# Side-chain swaps in a minibinder against segregation and condensation protein B

The site on segregation and condensation protein B from Methanocaldococcaceae posed a mixed chemical problem. Its tyrosines, which can accept both nonpolar packing and hydrogen bonds, lay among acidic and basic side chains that are costly to bury without a partner.

Target sequence: MKIGITKMYEDIANLIGLKDYEIVNPYKEKCNCDFLIISKGYKEGVKKLNPNAEIFEVKSATFKDLIETLEELKKLGIGNKEKINNSIEFLKNKEKRIKKLAKNLNVKVNPKTDFVRKVVEDLNLEISDDGILIIPDYLFDGKERDDAIILKTHNYDLGLVERIEDRYLQMVNNLRGFYEGSYKGKCK

Starting minibinder, 63 residues: MDEKEVKDYLKFIEELLSENKEIDLDEVFEILRDMGLDEKTENTLKEAVKKDPKFKKYFKKYN

A model of the two together, with the target as the first chain:
């Protein structure tokens, strides 16, 4: 089986212990691959150029998504089972650590996209229409707000796991600033 | 990036969102990055999306 992976998801090969793969761009060309690992959401367009390839779509918005992606690859027999299990444990430990950091936050939040909502739900934060707005940078209109956190959801400088971790840490760190500021400014 | 390229990308973004109700703009930008979009071009497109009225319906919770 000849496996192709896009450059953005090359880190999945390391996480699953896969050694025989090619870096490909199946969005632009026909690839000589039987199995393609790509972003979620454009499978039909990739299939047009690669009609004989099996297409696997990566979910990686959250640690939970990436863990599910690795579990699916394990079930398909793609990669090394022992390495996959170790990577899943590693990701679960990162998620547990970040959830502990969020445990002491006593604030309500209002995520503005499903992508951000999934992170909020993984952190077990209370969602409310009157909560602190969590806004991706492409929805932010530039107006100063004291009730919103602006999130950069696509950090080009980071690898796959680090991008996920960065989303969680941005949220936790910014919310901690609100909590500490509100507590100090609202002695009741 | 010229005005025609921006318009072509905005058309593609809208087509993805309209054809696949299971994805949001974050996921569309993930696809574009995976296709090879660089950060400078992504930032240009993000600004264009904010200003284009065709995309207002995807911002219902923020308006």
């Amino acid at each position: 089986m000849k496996i192709g992976i896009t450059k953005m998801y090359e880190d999945i090969a390391n996480l699953i212990g896969l050694k025989d793969y090619e870096i490909v761009n199946p969005y632009k060309e026909k690839c000589n691959c039987d199995f393609l690992i790509i972003s979620k959401g454009y499978k039909e367009g990739v299939k047009k150029l690669n009609p004989n390839a099996e297409i696997f779509e990566v979910k990686s918005a959250t640690f939970k998504d990436l863990i599910e992606t690795l579990e699916e690859l394990k079930k398909l027999g793609i990669g090394n089972k022992e390495k996959i299990n170790n990577s899943i444990e590693f990701l679960k430990n990162k998620e547990k650590r970040i959830k502990k950091l969020a445990k002491n936050l006593n604030v309500k939040v209002n995520p503005k996209t499903d992508f951000v909502r999934k992170v909020v739900e993984d952190l077990n934060l209370e969602i409310s229409d009157d909560g602190i707005l969590i806004i991706p940078d492409y929805l932010f209109d530039g107006k100063e707000r004291d009730d919103a956190i602006i999130l950069k959801t696509h950090n080009y400088d980071l690898g796959l796991v680090e991008r996920i971790e960065d989303r969680y840490l941005q949220m936790v760190n910014n919310l901690r600033g609100f909590y500490e500021g509100s507590y100090k400014g609202k002695c009741k | 990036m010229d005005e025609k390229e921006v318009k072509d990308y905005l058309k593609f973004i809208e087509e993805l969102l309209s054809e696949n109700k299971e994805i949001d703009l974050d996921e569309v930008f993930e696809i574009l990055r995976d296709m090879g979009l660089d950060e400078k071009t992504e930032n240009t497109l993000k600004e264009a999306v904010k200003k284009d009225p065709k995309f207002k319906k995807y911002f219902k919770k923020y308006n």

All structures and binding outcomes here came from computation, and none was measured. Each variant was compared with its parent, the best design up to that point.

## L25Q and F29L

For L25Q with F29L, predicted binding stayed about where it was. Binder Gln25 lay against target Tyr138 as leucine had, and Leu29 reached the same ring, whereas Phe29 had made no steady contact. Hydrogen bonds lost elsewhere may have offset this gain. The parent was kept.

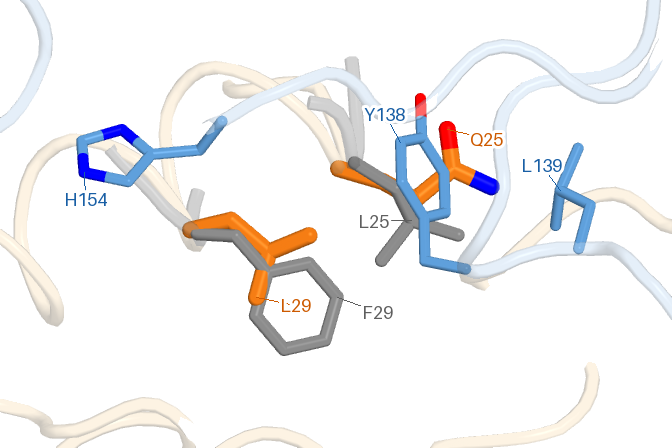
L25Q and F29L beside target Tyr138, Leu139 and His154, with old side chains gray, new ones orange and target residues blue. Throughout, dashed lines are the polar contacts of just the one model drawn; only those that persist from model to model count as bonds in the text.

## D34Y and F59R

With D34Y and F59R applied, modelled binding was greatly reduced. Binder Asp34 had hydrogen-bonded to target Thr6, Tyr27 and Ser39. Tyrosine bonded instead to target Arg163 and the Leu158 backbone, and the pose shifted, suggesting that the ring did not fit the aspartate's polar niche. Binder Arg59 also gave up most of phenylalanine's contact with target Leu139, so neither swap could be blamed alone.

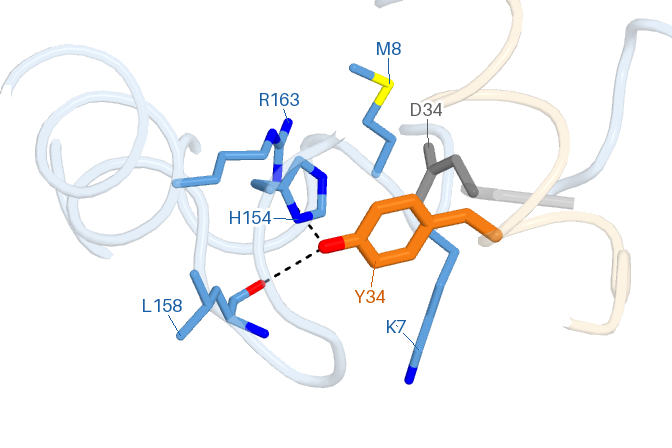
D34Y near target Lys7, Met8, Leu158 and Arg163, with the old binder laid onto the new pose.

## E30R and D38Y

E30R with D38Y yielded a binder expected to grip less firmly than the parent. Binder Arg30 kept glutamate's hydrogen bond to target Tyr9 but exchanged the one to His154 for one to the Lys40 backbone. Binder position 38 made no lasting contact either way, so charge reversal near basic target residues was a plausible cause.

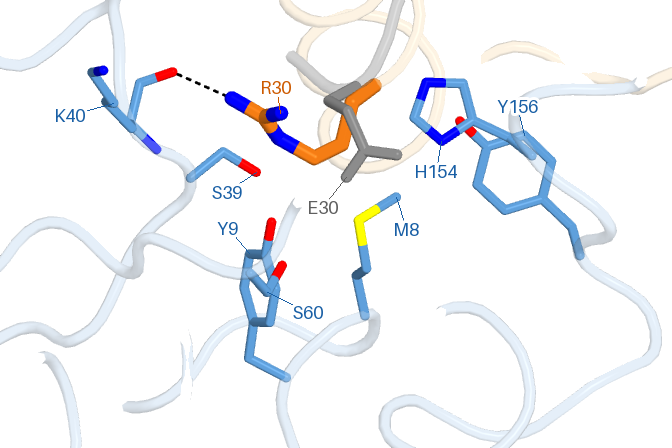
E30R among target Met8, Tyr9, Lys40 and His154.

## R33I and D38E

Introduced together, R33I and D38E roughly conserved predicted affinity and were not retained. Binder Ile33 covered target Met8 and Tyr156 as arginine had and added His154, suggesting that packing mattered more here than charge. Binder Glu38 only grazed target Tyr156.

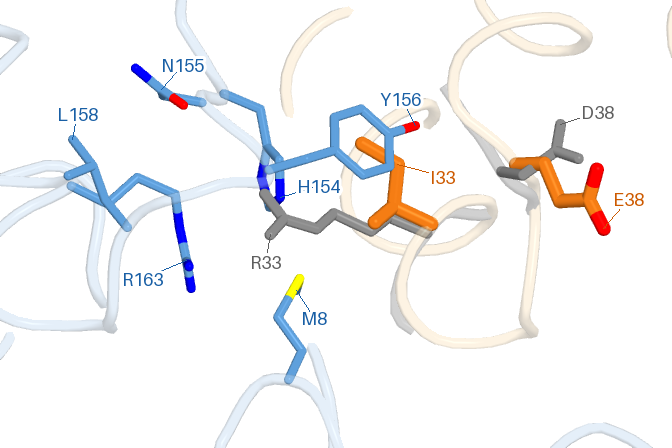
R33I and D38E near target Met8, His154 and Tyr156.

## E30H and K50N

The computed effect of E30H with K50N was neutral, and the parent stood. Binder His30 kept the hydrogen bond to target Tyr9 and bonded to Tyr156 in place of His154. Binder Asn50 preserved lysine's bond to the target Phe140 backbone. Both polar replacements apparently served about as well as the originals.

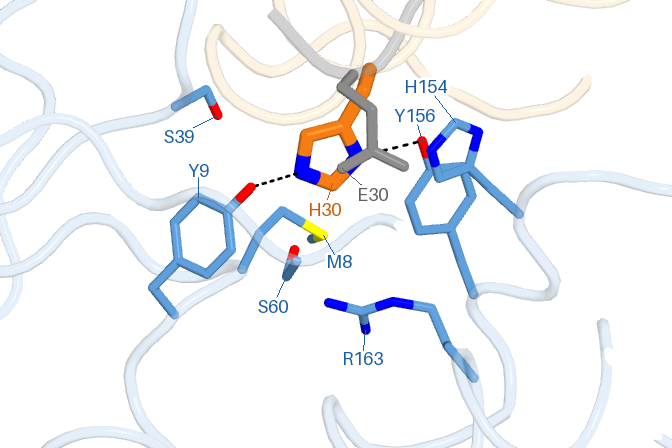
E30H among target Met8, Tyr9, His154 and Tyr156.

## E42I and K50R

Following E42I and K50R, predicted binding was essentially unaltered, and neither was kept. Binder position 42 remained at the fringe of target Tyr156. Binder Arg50 held the backbone bond to target Phe140 and spread over Leu139, Phe140 and Asp141, but the added contact brought no evident benefit.

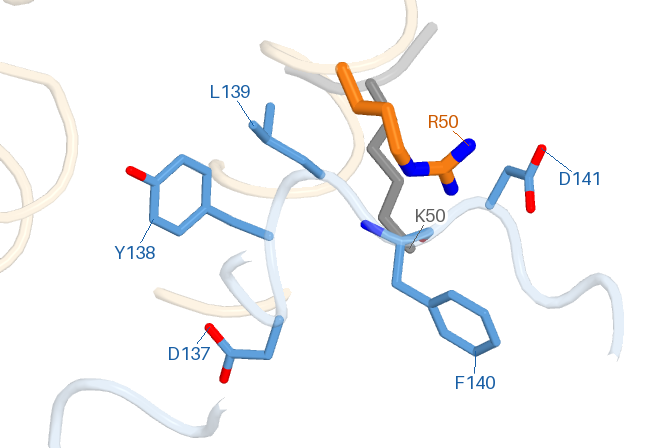
K50R beside target Leu139, Phe140 and Asp141.

## D24S and K46L

For D24S with K46L, predicted binding got worse. Asp24, in a binder loop, had hydrogen-bonded to the backbone of target Asp114 and Phe115, and the shorter serine lost both bonds. Binder Leu46 still rested on target Tyr138 but lacked lysine's charge, so either swap could have contributed.

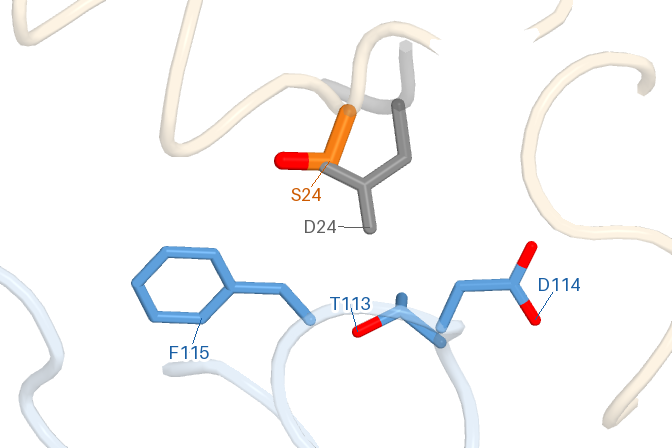
D24S beside target Thr113, Asp114 and Phe115.

## I31L and R33M

With I31L and R33M applied, modelled binding was maintained, leaving the parent in place. Binder Leu31 stayed on target Tyr42 while trading Lys40 and Gly41 for Tyr27 and Ser39. Binder Met33 preserved the packing against target Met8 and Tyr156. Both positions seemed to accept more than one nonpolar shape.

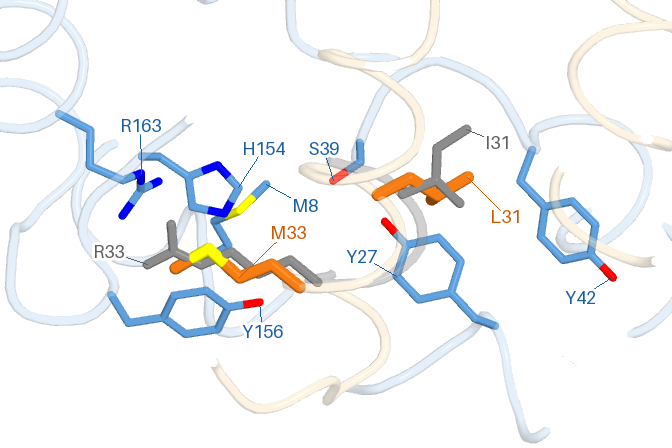
I31L and R33M with target Met8, Tyr27, Tyr42 and Tyr156.

## R33F and Y62V

R33F with Y62V yielded a binder predicted to hold about as firmly as the parent, which was retained. Binder Phe33 took over arginine's contacts with target Met8 and Tyr156. Binder Val62 still met target Lys112 and added Ile135, suggesting that a ring was dispensable there.

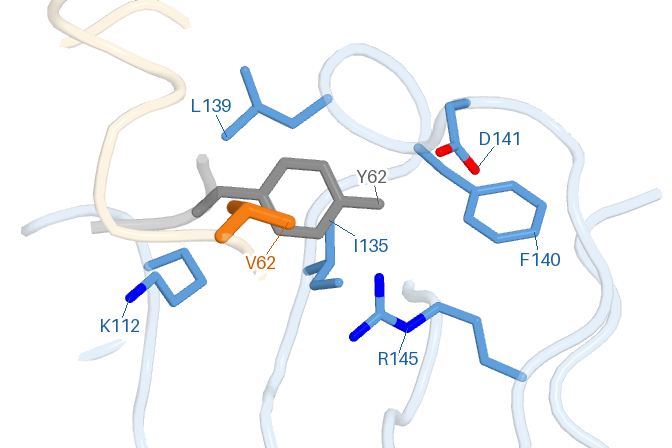
Y62V near target Lys112, Ile135 and Leu139.

## F12A and E39A

Introduced into the binder, F12A and E39A compromised predicted affinity. Truncating Phe12 in the binder's first helix removed its packing against target Tyr42, the likelier cause. Binder position 39 had no stable contact before or after, although its lost charge might also have mattered.

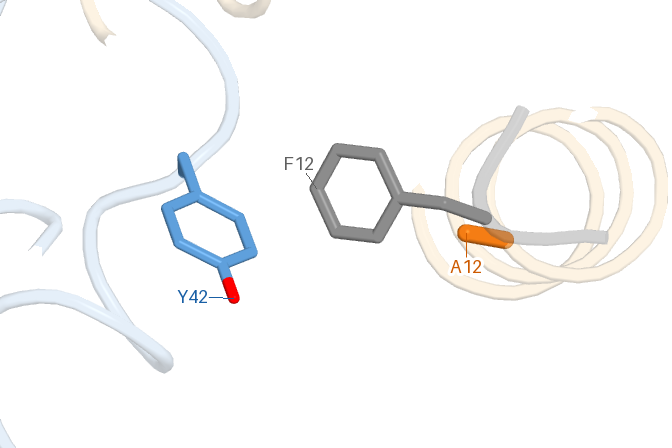
F12A opposite target Tyr42.

## D24E and I31M

The effect of D24E with I31M was computed to be neutral, and neither was adopted. Binder Glu24 lost aspartate's backbone bonds but lay against target Asp114 and Phe115, despite the nearby like charge. That packing, largely absent with serine, may have compensated. Binder Met31 met target Tyr27, Ser39 and Tyr42, as leucine had.

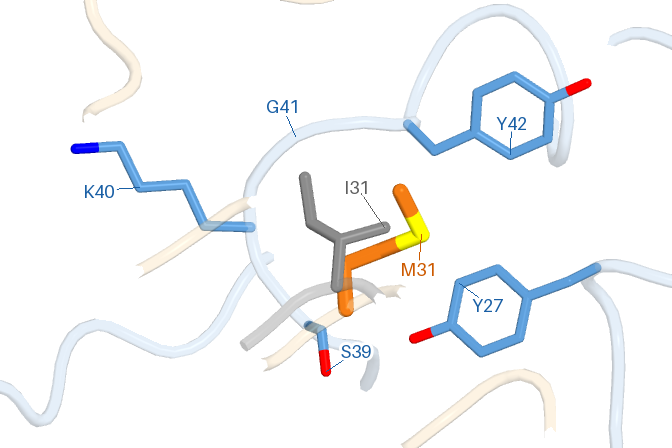
I31M among target Tyr27, Ser39 and Tyr42.

## I23Y and Y62I

Following I23Y and Y62I, predicted binding was sharply reduced. Binder Tyr23 stayed against target Gly41 and added a bond to its backbone, while binder Ile62 left target Lys112 for Ile135 and Leu139. Elsewhere, binder Glu27 lost its salt bridge and Glu30 its hydrogen bonds. A bulkier loop residue may have disturbed the adjoining helix, but the contacts did not explain so large a drop.

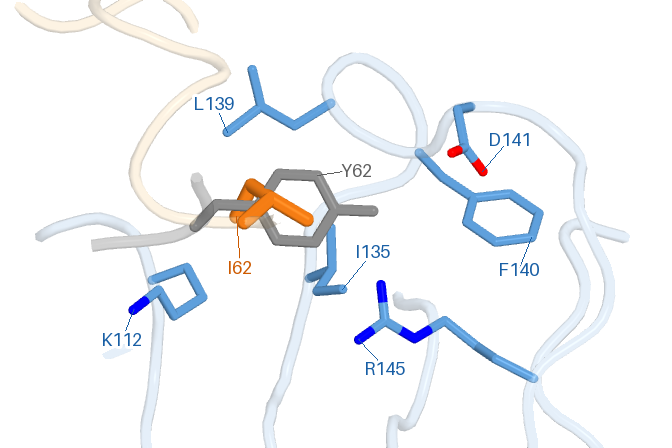
Y62I near target Lys112, Ile135 and Leu139.

## L16K and D26I

For L16K with D26I, modelled binding worsened. The side chain of binder Asp26 had hydrogen-bonded to target Thr113, Tyr138 and Thr153. Isoleucine packed more widely but could not partner those hydroxyls. Binder Lys16 still touched target Tyr42, though placing a charge there may have added to the cost.

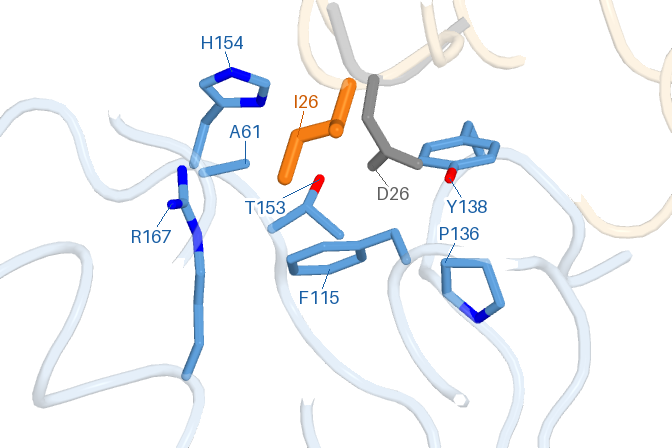
D26I among target Phe115, Tyr138, Thr153 and Arg167.

## F29Y and L45V

With F29Y and L45V applied, predicted binding was enhanced, and this variant became the parent. Binder Tyr29 settled against target Tyr138, which phenylalanine had not steadily reached, and its hydroxyl may have suited the partly polar surroundings. Binder position 45 stayed off the interface, though an indirect effect remained possible. The gain came despite binder Glu27 losing its salt bridge to target Lys40.

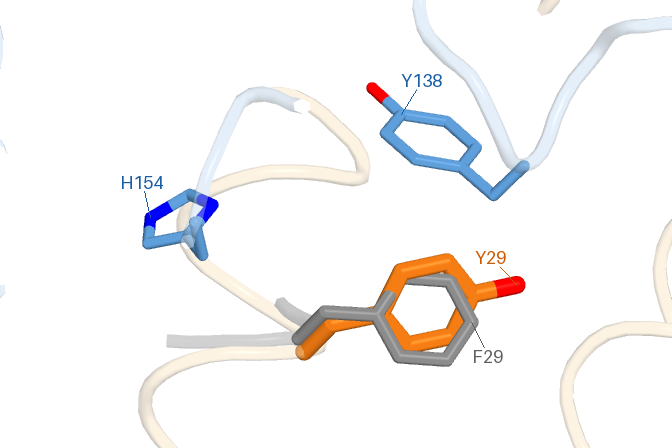
F29Y beside target Tyr138 and His154.

## L16I and L25F

L16I with L25F yielded a binder expected to grip more firmly, and both swaps were carried forward. Binder Ile16 remained on target Tyr42, and binder Phe25 offered target Tyr138 a broader, aromatic face. In the binder's first helix, Glu15 gained a hydrogen bond to target Tyr42, while Phe12 moved to target Lys28. Either the new ring or this rearrangement could have helped.

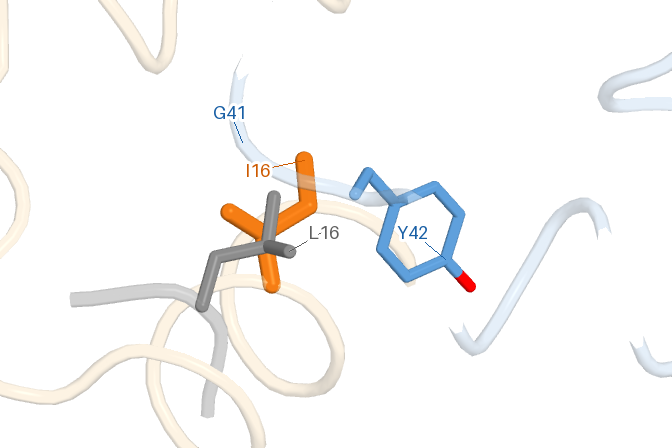
L16I beside target Gly41 and Tyr42.

## F12M and N43K

Introduced into this parent, F12M and N43K conserved predicted affinity and were not kept. Binder Met12 lay on target Tyr42 instead of Lys28, apparently supplying bulk that alanine had lacked. Binder position 43 made no persistent contact in either form.

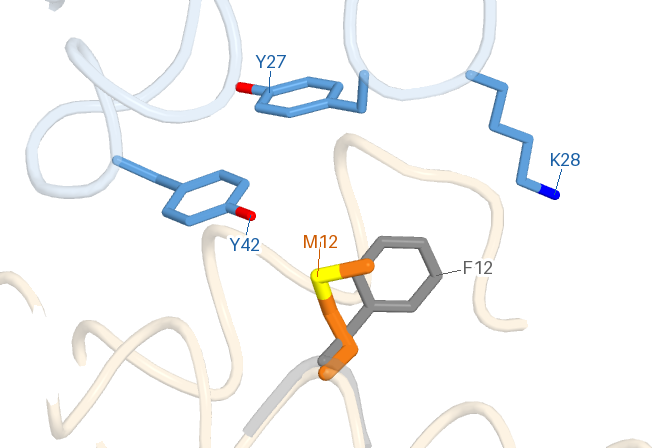
F12M near target Tyr27, Lys28 and Tyr42.

## E30D and R33M

The computed effect of E30D with R33M was unfavorable. In this parent, binder Glu30 formed a salt bridge with target Arg167, which the shorter aspartate gave up for bonds to His154. Binder Met33 still covered target His154 and Tyr156 and had been tolerated earlier, making the lost reach at position 30 the likelier explanation.

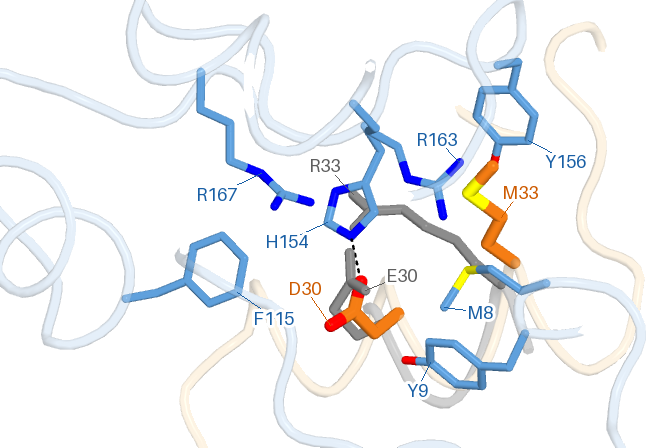
E30D and R33M among target Met8, His154, Tyr156 and Arg167.

## I23M and Y29N

Following I23M and Y29N, modelled binding was greatly reduced. Binder Asn29 lost tyrosine's packing against target Tyr138, and binder Lys46 lost a salt bridge to target Asp137. Binder Met23 made fuller contact with target Gly41. The missing ring offered one explanation, but the other variant replacing Ile23 had also fallen steeply.

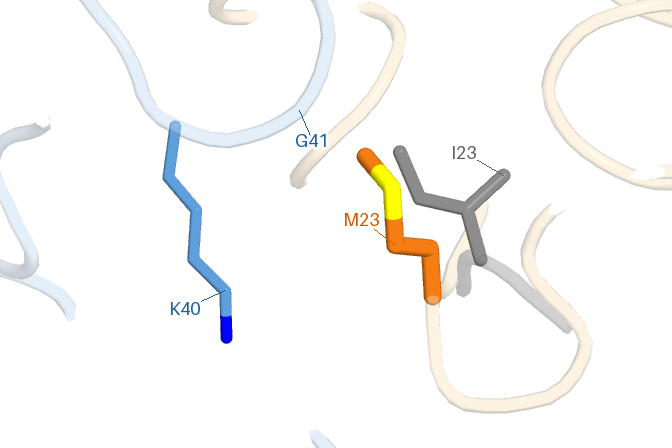
I23M beside target Lys40 and Gly41.

## The design carrying L16I, L25F, F29Y and L45V

The best design overall combined these four swaps and was predicted, with a confidently modelled interface, to bind better than the start.

Final sequence: MDEKEVKDYLKFIEEILSENKEIDFDEVYEILRDMGLDEKTENTVKEAVKKDPKFKKYFKKYN

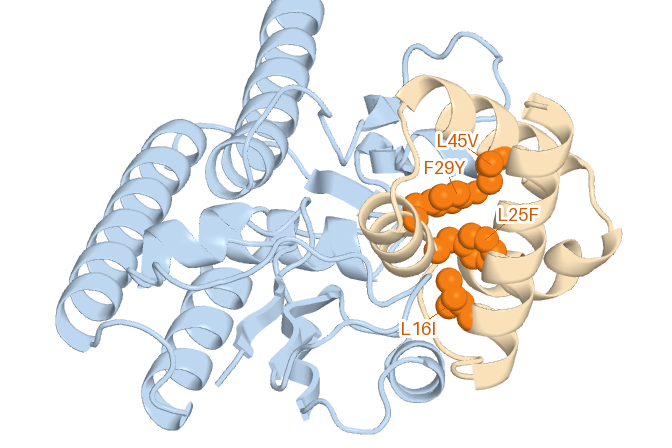
The final complex, with the target pale blue, the binder pale orange and side chains that differ from the start as orange spheres.

The predictions favored a binder whose second helix carried both aromatic and acidic side chains. Binder Phe25 and Tyr29 packed against target Tyr138, although each arrived with a companion swap. Binder Asp26 and Asp34 partnered target hydroxyls, and Glu30 was long enough to reach target Arg167. Around them, the favored designs had sizeable nonpolar residues at binder positions 12, 16 and 31, on or near target Tyr42, an acid at 24, and Lys46 paired with target Asp137. Binder position 33 accepted varied packing side chains, and position 50 accepted other hydrogen-bond donors.

Because swaps came in pairs, the cautions were inferences. The predictions disfavored variants that replaced binder Ile23, put bulky residues in place of Asp26 or Asp34, shortened Glu30 or reversed its charge, or exchanged the rings at 12, 29 or 59 for small or charged side chains. They favored keeping the acidic anchors and adding aromatic packing around target Tyr138.